# Fitting a nanobody to a fructose transporter domain

A binder that covers a mixed surface must shield hydrocarbon from water while finding partners for the polar groups it buries. The site considered here, on the EIIB type-2 domain of the fructose-specific PTS EIIB'BC component of Vibrio cholerae, poses this problem: its helices display nonpolar side chains among a histidine, a glutamate and a lysine, beside loops bearing hydroxyl groups.

Target sequence: KKIVAITACPTGVAHTFMAAEALEAEATRQGHQIKVETRGSVGAKNQLTEQEIAAADLVIIAADIDVPLDRFNGKKLYKTSTGLTLKKTAQELSNAFA

Starting nanobody: QVQLQESGGGLVQPGGSLRLSCIASGRTESIYAVGWFRQVPGKERTFVSGILWSEGNTYYVNSVKGRFTISRDRAKNTVYLQMNSLKPEDTAVYYCAADLEGTDDEYWGQGTQVTVSS

Co-folded model of the target and the binder:
């Protein structure tokens, strides 16, 4: 499966990037392709392209702040927090596919 | 308020090891996560490794997996980064950062220099 994700929090540079690494490691372990865009006080990094979003089977939003969702219209979308992503990565990924 | 102080940097030959420490002081009971970042002059700080304070889960970028180990000692309010098999590419100023529950403020240390050179 092809996954695209956003991780975002209002302050934390640390747990935004940690959540991204957690998703990347677990999705790769399960044999999926994944790209994670991080958003925080330092701006957006590893931004998803329109082509990557169009090709994705699943969108995961692991965010503790509101993030724009317009570019994901029509895609299967799973919302969660950075905290749950960090603590229960495999469970959240399983829930996102359900 | 939380203050962070890094230590343990230095000059080391390729293949060598260093152990960095990040000591937290102040209102440390709200610490949720601590991360290590590194910065080369002229570039943005980049994530290296992180740990969840209570749960102990650890996270690493691919370039350091198998070489670096993050740990914490909650009794001492300290996070460690054990850096083994160091490479010249690991040369940077290393910063610790803490995320606290219930605040939008980010907390950073002042940094410690790690230099890997022959």
């Amino acid at each position: 499966k092809k996954i695209v994700a956003i991780t975002a929090c209002p302050t934390g540079v640390a747990h935004t990037f940690m959540a991204a690494e957690a998703l990347e490691a677990e999705a790769t372990r399960q044999g999926h392709q994944i790209k994670v865009e991080t958003r925080g006080s330092v701006g957006a990094k590893n931004q998803l392209t329109e082509q990557e979003i169009a090709a994705a089977d699943l969108v995961i939003i692991a965010a503790d702040i509101d993030v724009p969702l317009d570019r994901f219209n029509g895609k299967k979308l799973y919302k969660t927090s950075t905290g749950l992503t960090l603590k229960k990565t495999a469970q959240e990924l399983s829930n996102a596919f359900a | 308020q939380v203050q962070l102080q890094e230590s343990g940097g230095g000059l080391v030959q390729p293949g060598g090891s260093l152990r960095l420490s990040c000591i937290a002081s102040g209102r440390t009971e709200s610490i949720y996560a601590v991360g290590w970042f590194r910065q080369v002059p002229g570039k943005e700080r980049t994530f290296v490794s992180g740990i969840l304070w209570s749960e102990g889960n650890t996270y690493y970028v691919n370039s350091v997996k198998g070489r670096f180990t993050i740990s914490r000692d909650r009794a001492k309010n300290t996070v460690y980064l054990q850096m083994n098999s160091l490479k010249p590419e690991d040369t940077a100023v290393y910063y610790c950062a803490a995320d606290l529950e219930g605040t939008d403020d980010e907390y950073w240390g002042q940094g410690t220099q790690v230099t890997v050179s022959s």

All structures and outcomes below are computational predictions, with no experimental measurement behind them. Numbering is sequential along each chain and follows no antibody scheme.

Initially, nanobody framework residues F37, F47 and W108 cover a patch formed by target V13, A14, F17 and M18, while the three binding loops, CDR1 to CDR3, reach the surrounding residues. Every substitution is in the nanobody, and each mutant is compared with the incumbent, the best design so far.

## D105F

D105, in CDR3, grazes target T11. The phenylalanine mutant is inferior by the score, and the starting design stays. No reliable pose emerges, so any explanation is tentative, but a large nonpolar ring may suit this polar edge poorly.

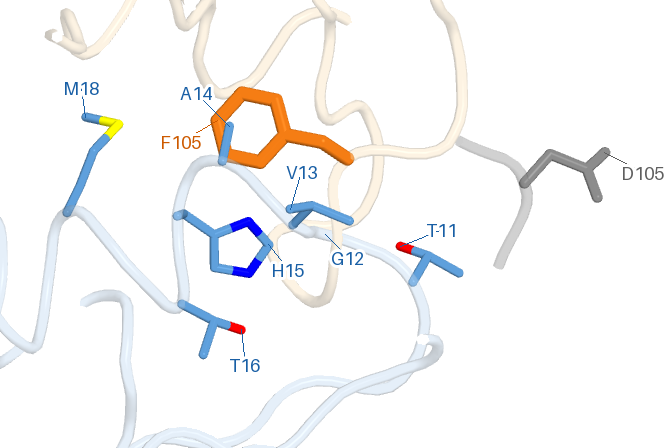
D105F overlaid on the earlier pose near target T11, V13 and H15, with the old side chain gray, the new one orange and the target's residues blue. In every panel, a dashed line is a polar contact in that particular model; the text goes by what most predictions agree on, which may be fewer bonds.

## Y32G and G50A

Y32 in CDR1 rests against target H15, and G50 in CDR2 lies at the margin of target M18. The calculation disfavors the pair and cannot place the mutant with confidence. Either stripping the ring from H15 or crowding position 50 could be responsible.

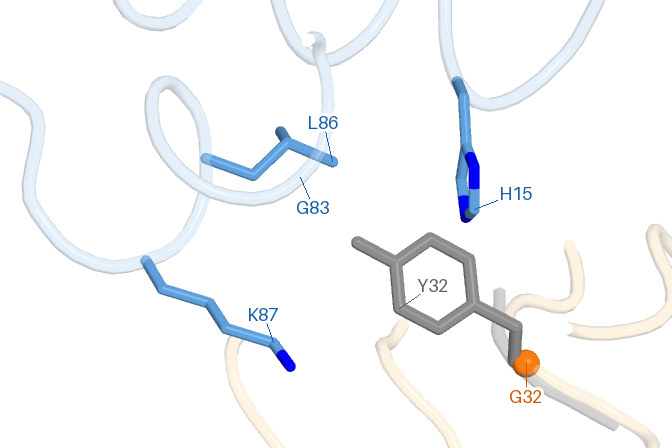
Y32G, shown with target H15, L86 and K87.

## G50V and Y59L

Here G50, beside target M18, becomes valine, and Y59 of CDR2 becomes leucine. The tyrosine lies against target M18, A22 and L86 and hydrogen-bonds to the L86 backbone.

This mutant is inferior by the score, and its binding geometry is uncertain. Leucine cannot make that hydrogen bond, and valine needs more room than glycine, but the two effects cannot be separated.

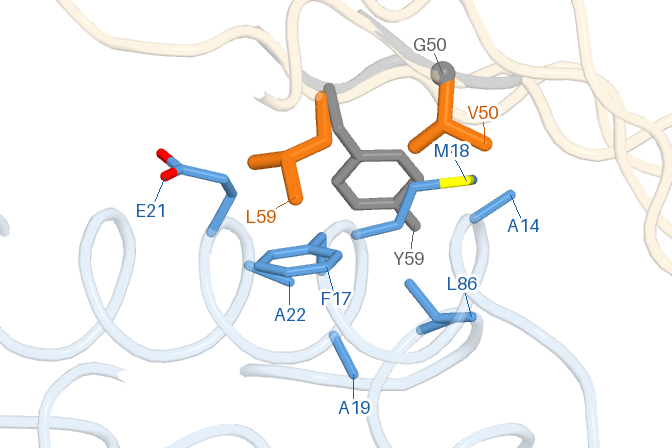
Y59L and G50V overlaid on the earlier pose, with target F17, M18, A22 and L86.

## E106Q

E106, in CDR3, leans on target V13. Glutamine is favored by the calculation, and this mutant becomes the incumbent.

Q106 keeps the V13 contact and adds hydrogen bonds to target S41 and the backbone of target T11. The backbone of nanobody R45 also gains a hydrogen bond to target K45. The likely lesson is that an amide, which both donates and accepts hydrogen bonds, suits these loops better than a similarly sized carboxylate, which only accepts them and is costlier to bury.

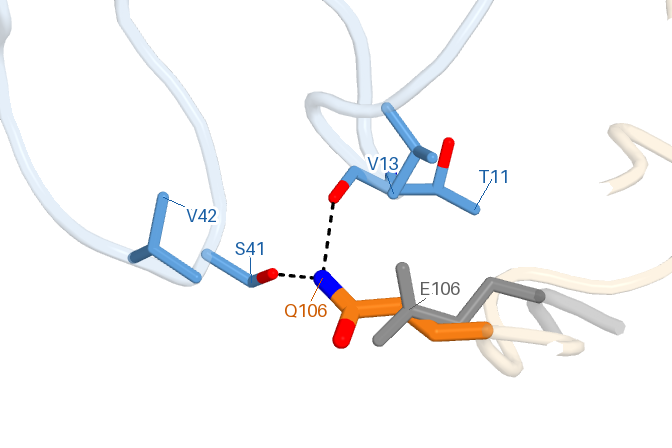
E106Q, shown with target T11, V13 and S41.

## Y59R and D104K

Y59 still spans target M18, A22 and L86, while D104 in CDR3 touches target P10. With both made basic, the mutant is superior by the score, and both substitutions are carried forward.

R59 retains the three packing contacts and exchanges the backbone hydrogen bond for a salt bridge to target E21, which nanobody K65 now also engages. K104 stays against P10, and its backbone hydrogen-bonds to target S41. Elsewhere, nanobody D99 gains a hydrogen bond to target T11 but loses side-chain contact with H15, and nanobody A33 leaves target M18.

Arginine plausibly fits because its hydrocarbon stem covers the helix while its charged tip reaches the glutamate, although the gain cannot be assigned to either substitution alone.

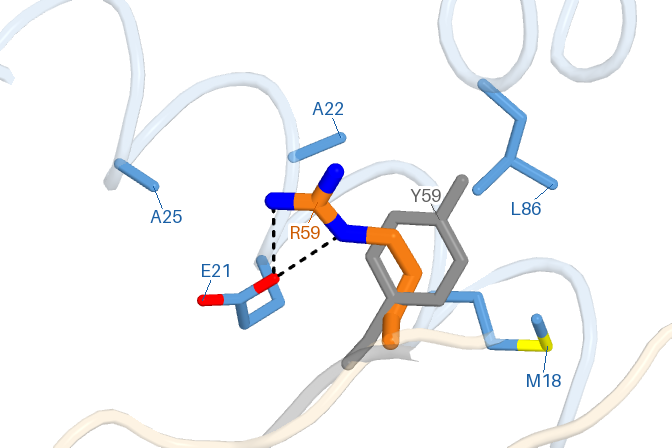
Y59R, shown with target M18, E21, A22 and L86.

## Y32P and T103I

Y32 contacts target H15, and T103 in CDR3 only brushes target P10 and T11. The calculation favors the double mutant, which takes over as incumbent.

P32 still meets H15, and I103 remains peripheral. The contact changes lie elsewhere: nanobody L52 and N57 now pack against target K87, and D99 recovers its hydrogen bond to H15, while nanobody F37 and K104 lose target A14 and P10, respectively. Proline may restrain CDR1 in a useful shape, though isoleucine could also contribute.

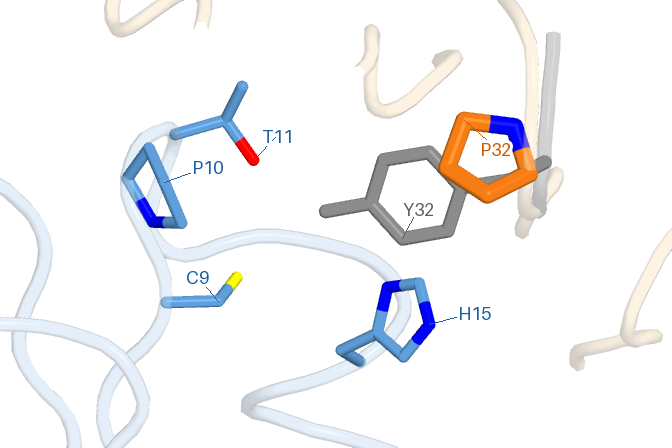
Y32P, shown with target P10, T11 and H15.

## I51P

I51, in CDR2, has only marginal contact with target M18. Proline here is far inferior by the score and yields no dependable pose. Because proline lacks an amide hydrogen and restricts the backbone, it may distort the strand supporting neighboring L52.

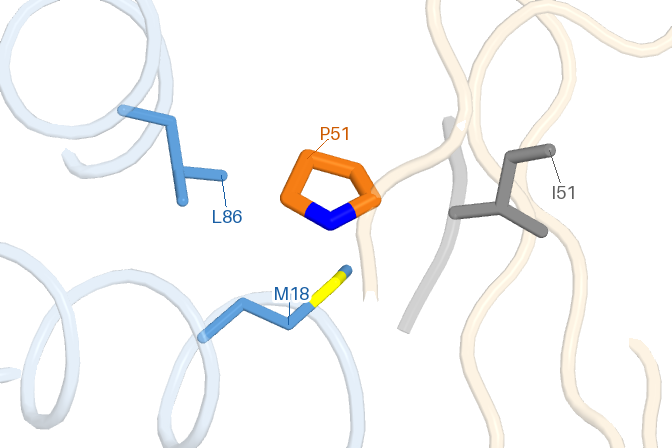
I51P, shown with target M18 and L86.

## P32Y and D105S

P32, against target H15, reverts to tyrosine, and D105, near target T11, becomes serine. The calculation strongly disfavors the combination.

Both new residues keep their predecessors' contacts, and nanobody R59 picks up target L86. However, the L52 and N57 contacts with target K87 disappear, as does the hydrogen bond from D99 to the H15 side chain. These are the interactions that arrived with Y32P and T103I, which suggests a role for proline, although D105S confounds the comparison.

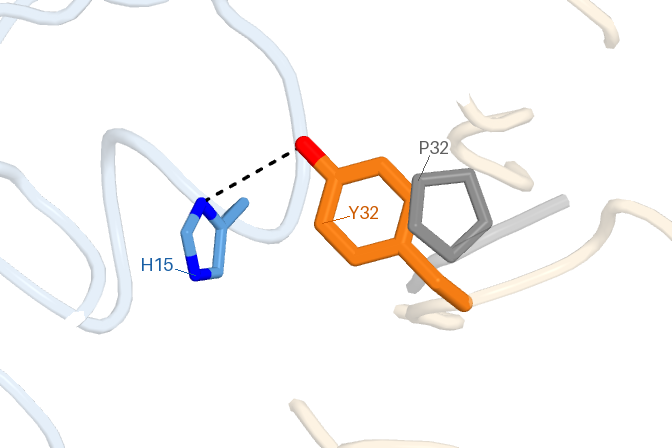
P32Y, shown with target H15.

## G50L and D105N

G50 and D105 barely reach target M18 and T11, respectively. Replacing them with leucine and asparagine is far inferior by the score, and the pose is unresolved. Every enlargement of G50 has now accompanied a setback, consistent with limited space, but always alongside another substitution.

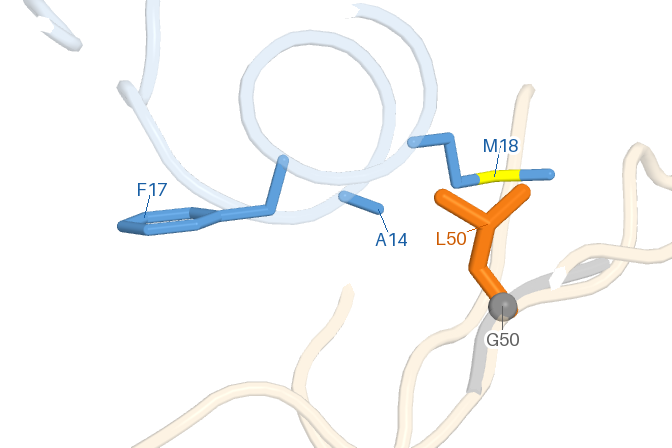
G50L overlaid on the earlier pose, with target A14, F17 and M18.

## D99I

D99, in CDR3, hydrogen-bonds to target T11 and H15 and to the backbone of A14 and H15, and it packs against A14. Isoleucine is heavily disfavored by the calculation, with no trustworthy pose. Backbone amides at the start of a helix lack their usual partners, and aspartate can cap them. A hydrocarbon probably leaves them unsatisfied.

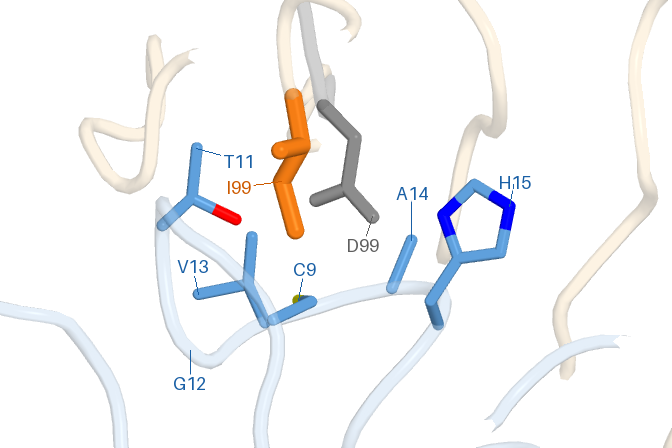
D99I overlaid on the earlier pose, with target T11, A14 and H15.

## A33S and D99F

A33 in CDR1 now touches target H15, adjoining the hydrogen-bond network of D99. This pair is far inferior by the score and gives no convincing complex. Phenylalanine, like isoleucine, cannot replace those bonds, which could explain the result without any contribution from serine.

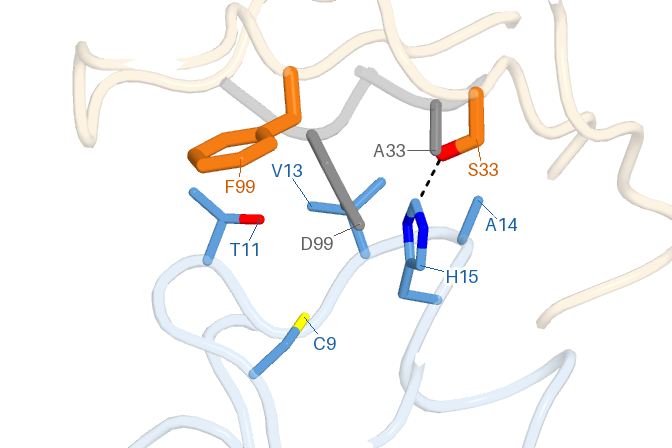
D99F and A33S, shown with target T11, A14 and H15.

## I103R

I103 sits at the fringe of target P10 and T11. Arginine is about equivalent by the score, so the incumbent keeps isoleucine. R103 is just as peripheral, and tolerance of such different side chains suggests that this position faces mostly solvent.

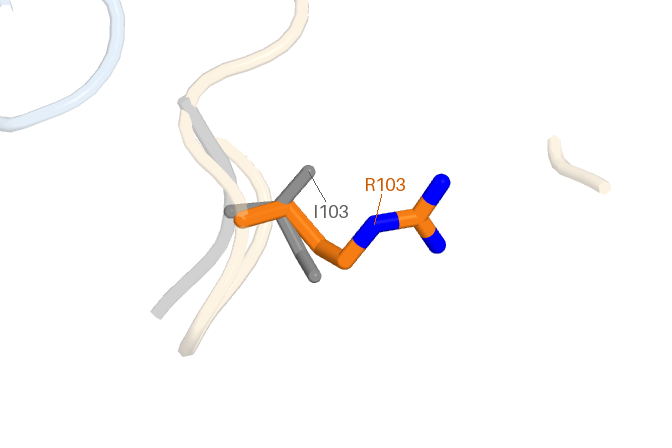
I103R, with no target residue close enough to be drawn.

## A33D and A98W

A33 packs against target H15, while A98 in CDR3 skirts target T11 and V13. The calculation disfavors this mutant by a wide margin.

D33 touches and hydrogen-bonds to H15, but W98 finds no stable partner. Nanobody D99 gains packing against T11 yet loses its bond to the H15 side chain, while nanobody P32 and N57 lose H15 and K87, respectively. The new aspartate may compete with D99, or tryptophan may displace the loops.

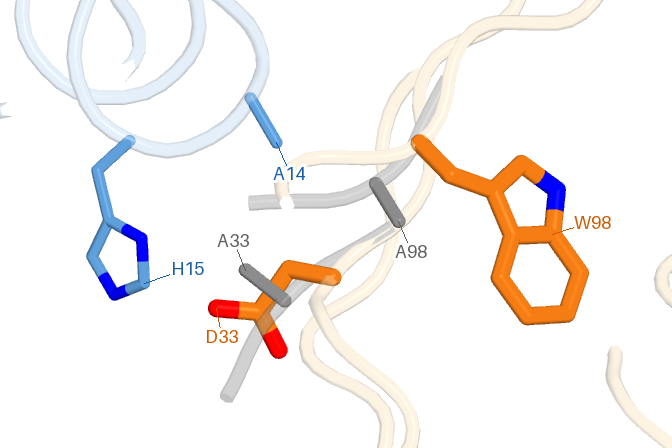
A33D and A98W, shown with target A14 and H15.

## G35S and N57D

G35 in CDR1 grazes target A14, and N57 in CDR2 lies against target K87. The calculation finds little difference, and neither substitution is retained.

S35 packs against A14 and hydrogen-bonds to the target V13 backbone, while D57 touches K87 without forming a salt bridge. Nanobody D99 trades its T11 hydrogen bond for packing there and a bond to the V13 backbone. The backbone of nanobody L100 bonds to T11, and A33 loses H15. The gains and losses apparently cancel.

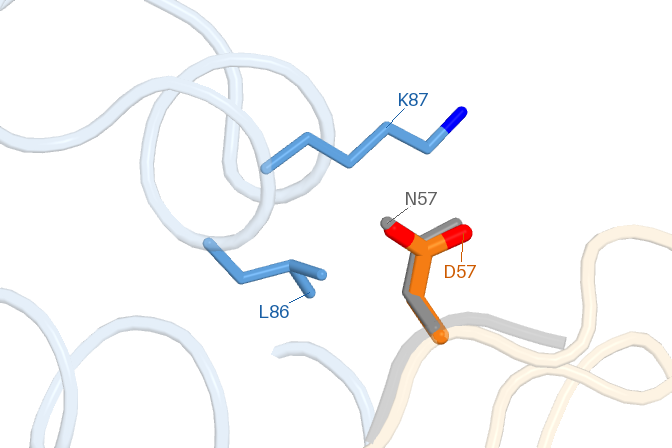
N57D, shown with target L86 and K87.

## L52W and D105F

L52 in CDR2 nestles among target H15, M18, L86 and K87, whereas D105 scarcely meets T11. The double mutant is far inferior by the score and cannot be positioned reliably. Tryptophan may overfill the leucine's niche, but D105F was already disfavored alone in the starting design.

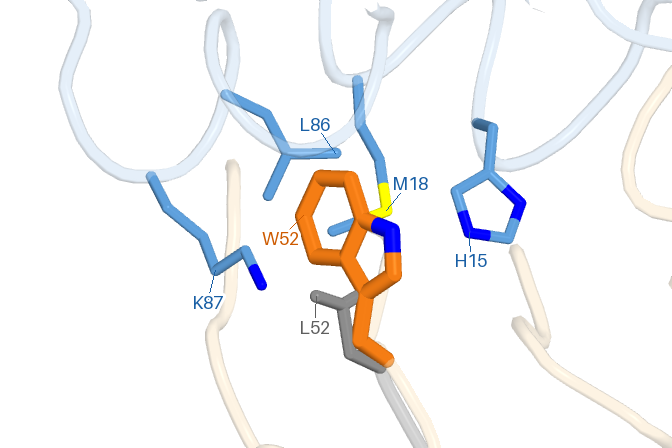
L52W overlaid on the earlier pose, with target H15, M18, L86 and K87.

## L100P

L100, in CDR3, makes glancing contact with target T11. Proline is strongly disfavored by the calculation.

P100 remains marginal. Nanobody D99 gains packing against target V13 and H15, and K104 regains target P10, while N57 loses target K87. These changes do not explain so large a decline, though backbone strain beside D99 is possible.

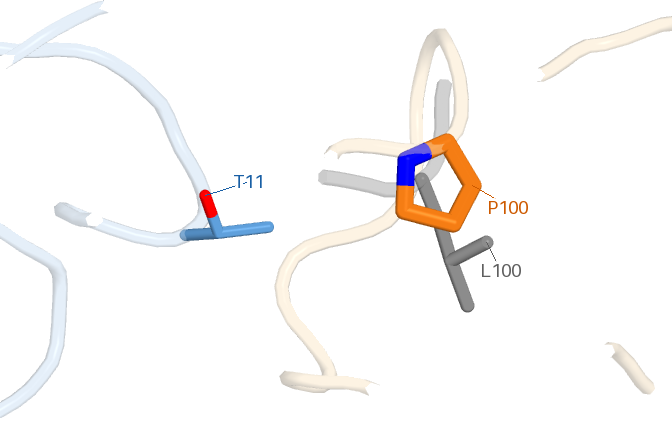
L100P, shown with target T11.

## The resulting design

The best design carries Y32P, Y59R, T103I, D104K and E106Q. It is far superior to the start by the score, although its predicted interface is only moderately certain.

Final nanobody: QVQLQESGGGLVQPGGSLRLSCIASGRTESIPAVGWFRQVPGKERTFVSGILWSEGNTRYVNSVKGRFTISRDRAKNTVYLQMNSLKPEDTAVYYCAADLEGIKDQYWGQGTQVTVSS

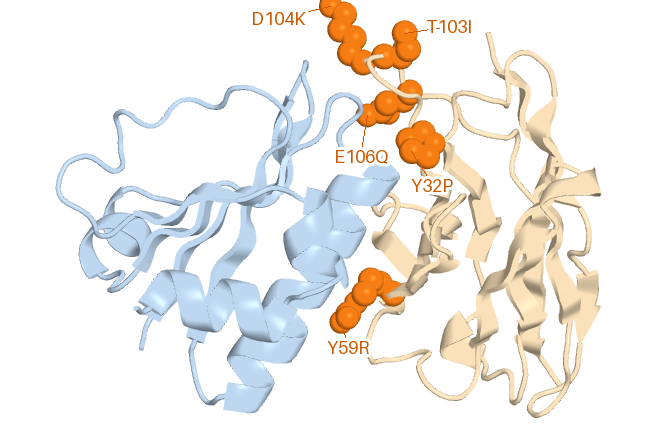
The final complex, with the target pale blue, the nanobody pale orange and side chains that differ from the start as orange spheres.

## What this target asks of a binder

The predictions favor a nonpolar core bordered by well-matched polar groups. Nanobody F37, F47 and W108, never varied here, cover target V13, F17 and M18, while L52 fits between M18 and L86. Aspartate at nanobody position 99 anchors target T11, A14 and H15, and glutamine at 106 supplies an amide for the T11 loop.

Around this core, the favored designs place nanobody R59 and K65 against target E21, and nanobody E44 and E55 against target K45 and K87, respectively. Proline appears to suit position 32, whereas position 103 accepts either hydrocarbon or charge.

The calculations argue against hydrophobic residues at 99, proline at 51 or 100, and phenylalanine at 105. On weaker evidence from paired substitutions, they also discourage other replacements of D105 and added bulk at 50, 52 or 98.